Student: The target is a bacterial dinitrogenase iron-molybdenum cofactor biosynthesis domain-containing protein.

Target sequence: MNNKTKSPKITSFSWGHLETSDGNSYKDAKLYPGGSEEWDWNETGTSHVPGIQPADVQALLDHDCEVIILSKGVNERLRTKEETRLLLEEKQLEYKILQTEKAISEYNDLAETKKVGALIHSTC

Starting minibinder: PPERSFAELAAEAEELLQEIANDPQGVRYYYRLFRQAVSDKKLSARQRRRALRKIVRDLRRDFFQ

Here is the predicted structure of the unmutated complex.
């Protein structure tokens, strides 16, 4: 039995910067069982309003998450589109939408025992 | 269209920084990056322009989108 698919921890955070236990740093990050990567809003055409799109969560869907944390930004300016919420609900995935510092805390707690994914926006 | 010059990018970054003056976290973060892009003697001209383009993009994304 290998232990290969644990979600990396977020080990450092300040406004505009986060670091992960797998040795990476980001402004905006996707995290999931087995890794992390840059979350580039230009790639999906995402903006604060109307918010996180189905395309933004695709990497989390692809990495066997059982619970998904979506951040609202430090200043809570980032929304999540209704169609994104409906997609997660259709797939029967548990999700939480939280202010960034709370999202980081919850993500790290869940990463101890669960296959957790997150989209973390470290600024507004 | 032709690439923005260092001077043009710096001017745009300064304008955006002035427009967010009432957001101290954003000002502190982006002004530090701006000073590094302008003043770090280890960066090439191309690296400075690339850093400024990223600063302008991120400022617009964070505060104007």
């Amino acid at each position: 039995m290998n232990n290969k698919t644990k979600s990396p921890k977020i080990t450092s955070f300040s406004w505009g910067h986060l670091e992960t236990s797998d040795g990476n740093s980001y402004k905006d990050a996707k995290l999931y069982p087995g890794g992390s990567e840059e979350w580039d809003w230009n790639e999906t055409g995402t903006s604060h309003v109307p918010g996180i799109q189905p395309a933004d969560v695709q990497a989390l869907l692809d990495h066997d998450c059982e619970v998904i944390i979506l951040s609202k930004g430090v200043n809570e300016r980032l929304r999540t589109k209704e169609e994104t919420r409906l997609l997660l609900e259709e797939k029967q995935l548990e999700y939480k939408i939280l202010q960034t510092e709370k999202a980081i805390s919850e993500y790290n707690d869940l990463a101890e025992t669960k296959k957790v994914g997150a989209l973390i926006h470290s600024t507004c | 269209p032709p690439e923005r010059s260092f001077a043009e990018l710096a001017a745009e970054a300064e304008e955006l920084l002035q427009e967010i003056a009432n957001d101290p976290q954003g000002v502190r973060y982006y002004y530090r990056l701006f000073r590094q892009a302008v003043s770090d003697k280890k960066l090439s001209a191309r690296q400075r322009r690339r850093a400024l383009r990223k600063i302008v993009r991120d400022l617009r994304r964070d505060f104007f989108q």

Tutor: However plausible they seem, all the structures and binding effects here are computed, not measured.

Student: What does glutamate in place of the binder's Asp23 do?

Tutor: It is predicted to stabilize the complex, and becomes the baseline. The starting design has no reliable placement on the target, whereas Glu23, in a loop, forms a salt bridge with target Arg77. The longer side chain probably brings the charge within reach.

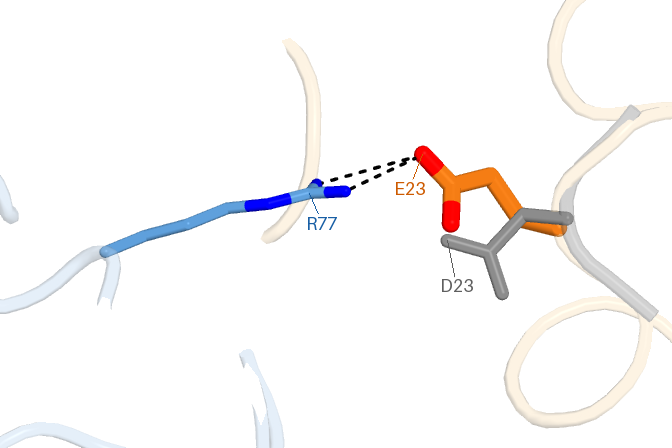
Glutamate (orange) in place of Asp23 (gray), with target Arg77 (blue). Here and below, any dashes link polar atoms that lie close in one sampled model; a bond that most other predictions lack is treated as absent in the text.

Student: And tryptophan in place of that Glu23?

Tutor: That is predicted to be harmful, so glutamate stays. The binding mode becomes uncertain, plausibly because a bulky, neutral ring cannot replace the salt bridge to target Arg77.

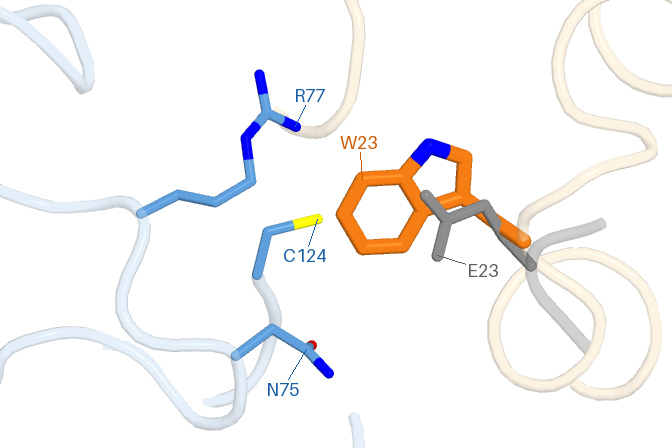
Tryptophan in place of Glu23, with target Asn75, Arg77 and Cys124.

Student: What about asparagine in place of Pro1, together with alanine in place of Glu15?

Tutor: The pair is predicted to be helpful, and both join the baseline. Neither loop position 1 nor position 15 in the first helix steadily touches the target, before or after, and binder Arg57 loses its contact with target Asn42. The contacts don't explain the gain, and neither substitution can be credited alone.

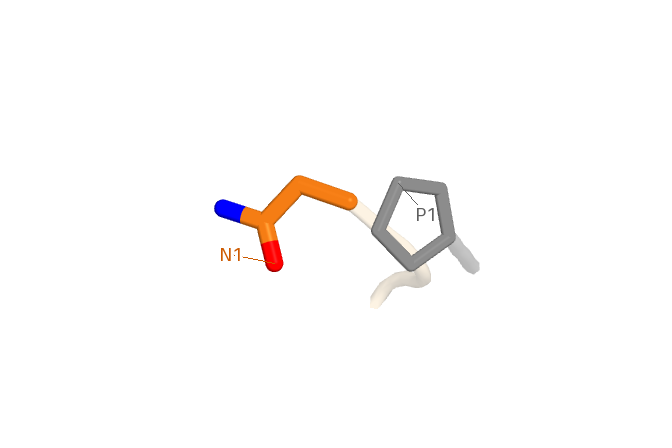
Asparagine in place of Pro1, with the old binder laid onto the new pose.

Student: Leucine in place of Pro2, plus valine in place of Ala10?

Tutor: This step is predicted to be harmless but no gain, so the baseline stands. The positions, in a loop and the first helix respectively, lack lasting target contacts in either version.

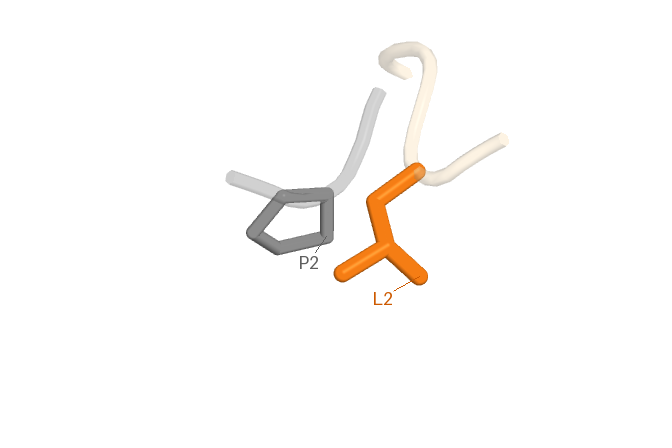
Leucine in place of Pro2.

Student: How does alanine in place of Glu14 fare?

Tutor: Predicted stability is essentially unchanged, and it isn't kept. Neither side chain engages the target from this spot on the first helix.

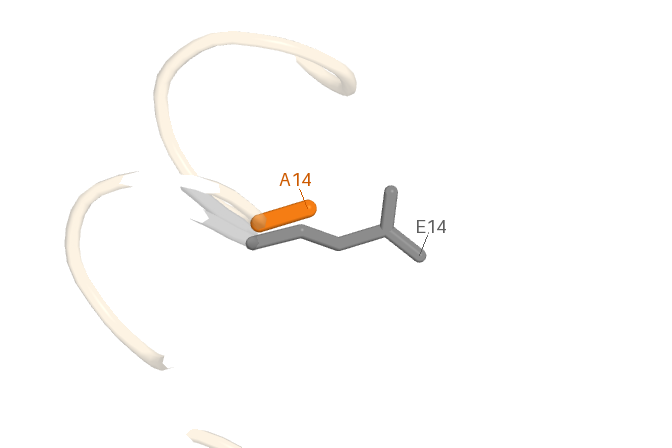
Alanine in place of Glu14.

Student: Leucine in place of Phe63?

Tutor: It is predicted to destabilize the complex greatly. From the third helix, Phe63 rests against target Trp15 and Cys124; with leucine, the binder has no dependable pose. Leucine is also hydrophobic, so the ring's size and flat face may be what matter.

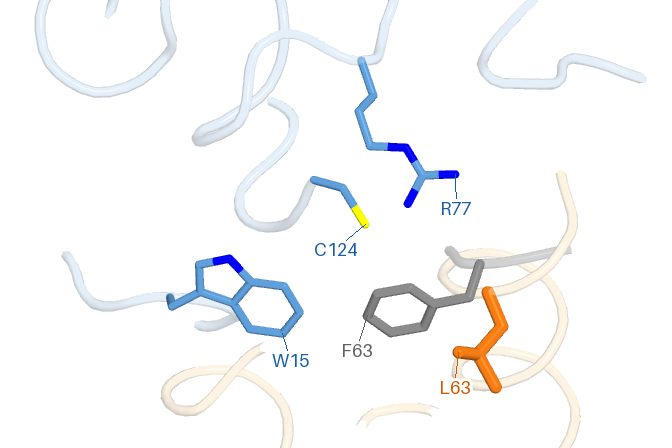
Leucine in place of Phe63, with target Trp15, Arg77 and Cys124.

Student: What happens with methionine in place of Gly26?

Tutor: That is predicted to be very harmful. Gly26, in the second helix, only grazes target Trp15, and methionine leaves the binder's placement unclear. There may be no room for a long side chain there.

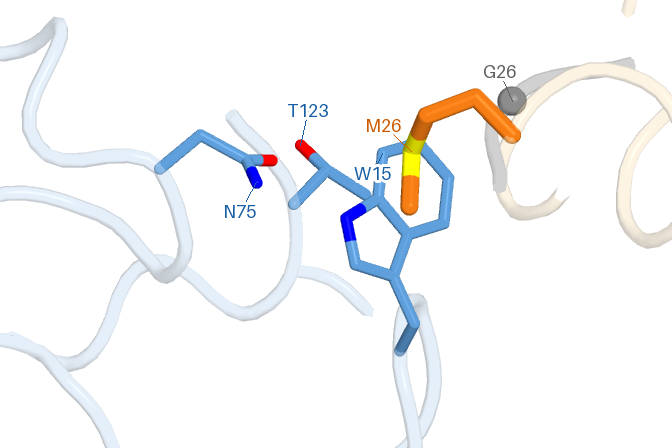
Methionine in place of Gly26, laid onto the earlier pose, with target Trp15, Asn75 and Thr123.

Student: And asparagine in place of Phe63?

Tutor: Strong destabilization is predicted, with no convincing pose. A small polar amide seems a poor substitute for a ring lying against target Trp15 and Cys124. Phe63 stays.

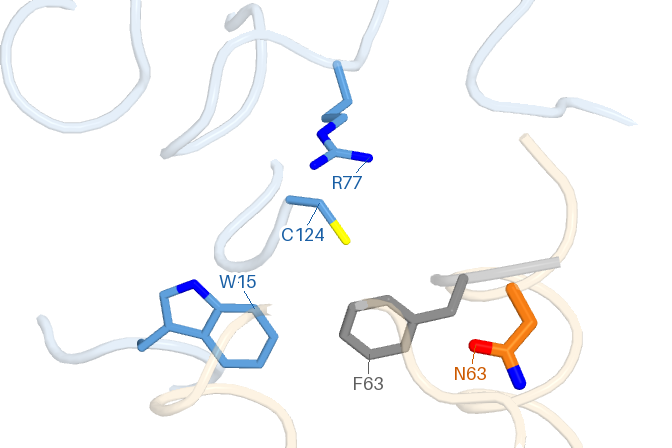
Asparagine in place of Phe63, with target Trp15, Arg77 and Cys124.

Student: What of valine in place of Gln25, with lysine in place of Asp58?

Tutor: Together they are predicted to be very harmful. In the baseline, Gln25 on the second helix lies against target Trp15 and hydrogen-bonds to target Asn75, while Asp58 on the third touches target Lys27. The variant has no clear binding mode. Valine's side chain cannot make that hydrogen bond, and lysine may repel Lys27, but this step cannot separate their effects.

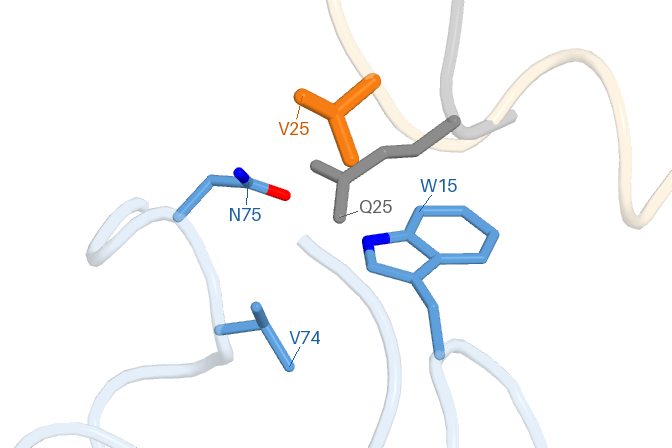
Valine in place of Gln25, laid onto the earlier pose, with target Trp15, Val74 and Asn75.

Student: Arginine in place of Asp62?

Tutor: It is predicted to destabilize the complex severely. Asp62, on the third helix, forms a salt bridge with target Lys27, hydrogen-bonds to target Thr123, and nestles against that residue and its neighbour Cys124. With arginine no trustworthy pose remains, probably because a long, positive side chain disrupts this network.

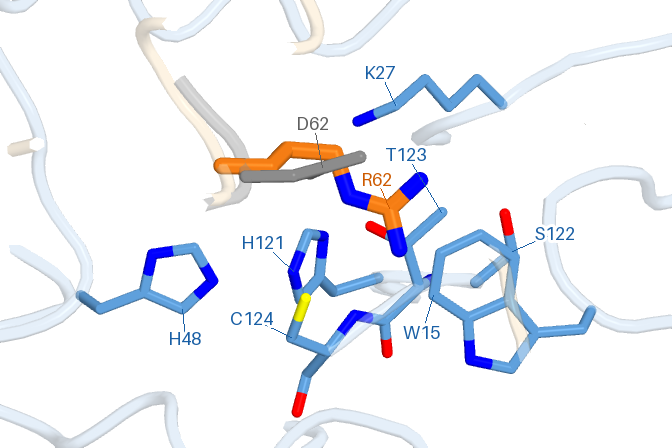
Arginine in place of Asp62, laid onto the earlier pose, with target residues including Lys27, Thr123 and Cys124.

Student: How about glutamine in place of Arg61?

Tutor: This is predicted to stabilize the complex greatly, and enters the baseline. Arg61, on the third helix, leans on target Trp41 and hydrogen-bonds to the target's Asn42 and Thr46 backbone, while its own backbone bonds to target His48. Gln61 instead hydrogen-bonds to target Asp40 and Asn42.

Meanwhile, binder Arg57 gains a salt bridge with target Asp40, and binder Asp62 settles against target Lys27, though it also nears the like charge of target Asp28. The shorter, neutral amide may let this stretch of helix seat better.

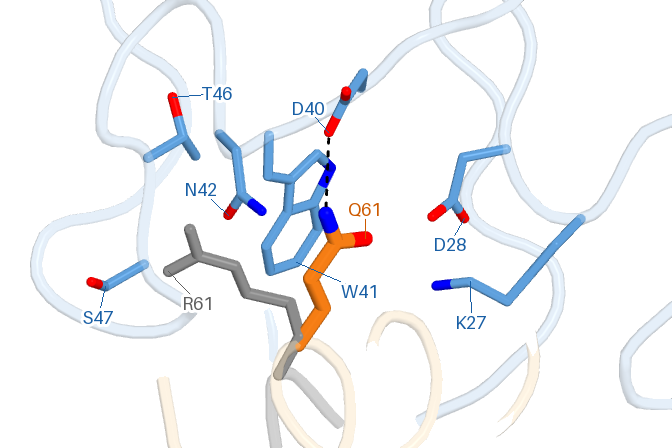
Glutamine in place of Arg61, with target residues including Asp40, Trp41, Asn42 and Thr46.

Student: Phenylalanine in place of Tyr29?

Tutor: It is predicted to be harmless, without benefit, so tyrosine stays. Either ring on the second helix covers target Trp15 and Gly16. Removing the hydroxyl loses a hydrogen bond to the Gly16 backbone, which apparently contributes little.

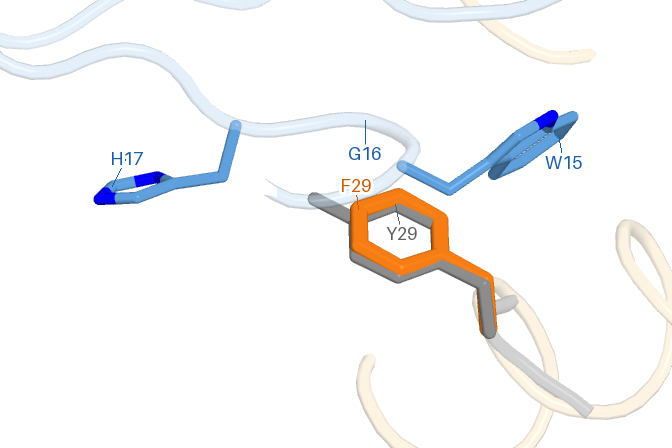
Phenylalanine in place of Tyr29, with target Trp15, Gly16 and His17.

Student: What does alanine in place of Asp62 do?

Tutor: The substitution is predicted to be very harmful, leaving the pose unresolved. A methyl group can neither pair with target Lys27 nor hydrogen-bond to target Thr123. Those losses seem to outweigh any relief from repulsion by target Asp28.

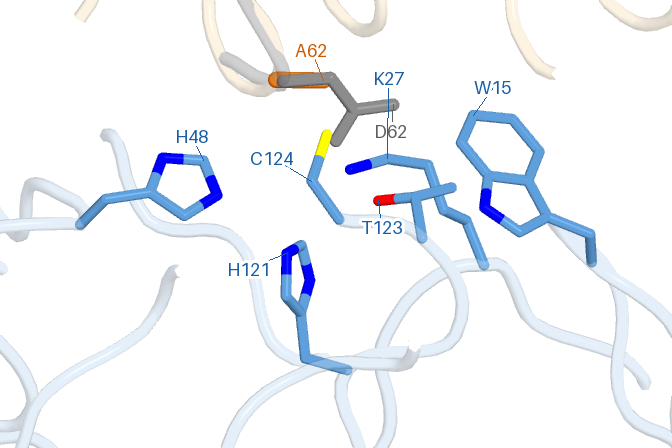
Alanine in place of Asp62, laid onto the earlier pose, with target residues including Lys27, Thr123 and Cys124.

Student: And glycine in place of Tyr31?

Tutor: The predicted effect is neutral, and the baseline is unchanged. Neither residue makes a steady target contact from the second helix. Binder Gln61 loses its hydrogen bond to target Asp40, suggesting that this bond alone isn't decisive.

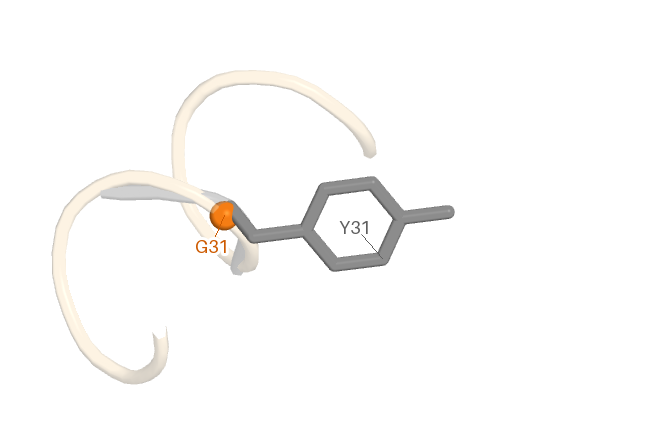
Glycine in place of Tyr31.

Student: Tyrosine in place of Asp58?

Tutor: That is predicted to destabilize the complex, and is dropped. Tyrosine touches target Lys27 as aspartate does, but binder Asp62 loses its close packing with that lysine. The ring may crowd the site, and it removes a negative charge beside a positive one.

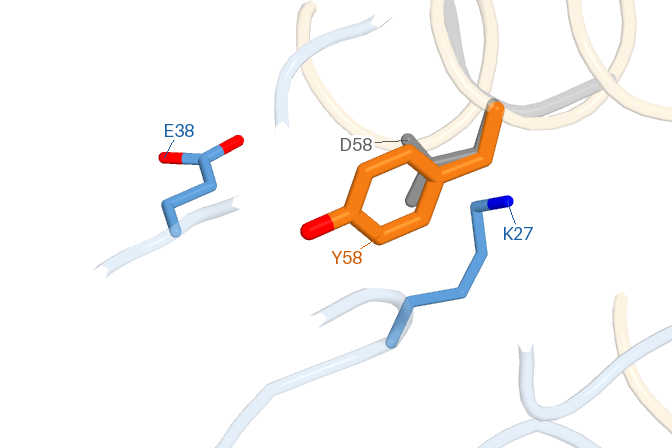
Tyrosine in place of Asp58, with target Lys27 and Glu38.

Student: What about histidine in place of Asp62?

Tutor: It is predicted to be very harmful, with no reliable placement. The mostly neutral ring is unlikely to replace the salt bridge to target Lys27. Arginine, alanine and histidine differ widely in size, so the missing carboxylate is the likeliest common cause.

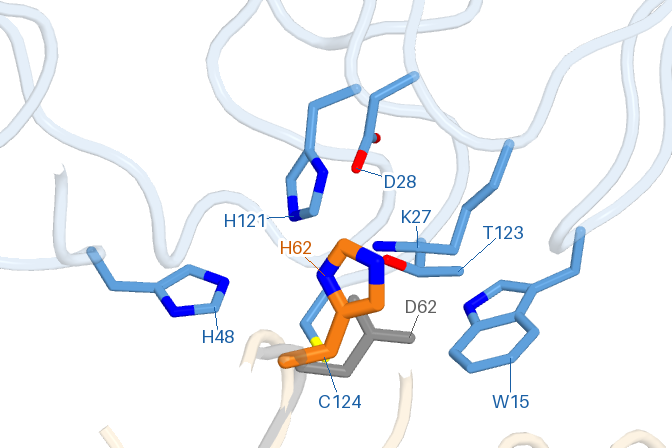
Histidine in place of Asp62, laid onto the earlier pose, with target residues including Lys27, Asp28 and Thr123.

Student: Which design comes out best overall?

Tutor: The one carrying Asn1, Ala15, Glu23 and Gln61, predicted to form a far more stable complex than the start, with a well-defined interface.

Its sequence: NPERSFAELAAEAEALLQEIANEPQGVRYYYRLFRQAVSDKKLSARQRRRALRKIVRDLRQDFFQ

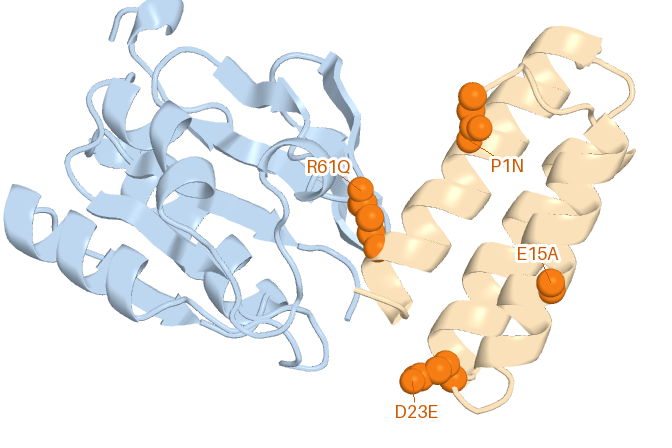
The final complex, with the target pale blue, the binder pale orange and side chains that differ from the start as orange spheres.

Student: So what does this target want from a binder?

Tutor: The predictions favor aromatic rings around target Trp15: the binder's Phe63, Tyr30, and either tyrosine or phenylalanine at 29. Beside them, binder Gln25 hydrogen-bonds to target Trp15 and Asn75, and glycine suits position 26.

They also favor matched charges, with binder Asp62 and Asp58 at target Lys27, binder Glu23 at target Arg77, and binder Arg57 at target Glu38 and Asp40. At binder position 61, glutamine is strongly preferred to arginine. Binder Gln65 adds contacts along target Thr46 to His48, though it, Tyr30 and Arg57 are supported by modelled contacts alone.

The predictions argue against giving up the carboxylate at 62 or the ring at 63, and against bulky replacements at 23, 26 or 58.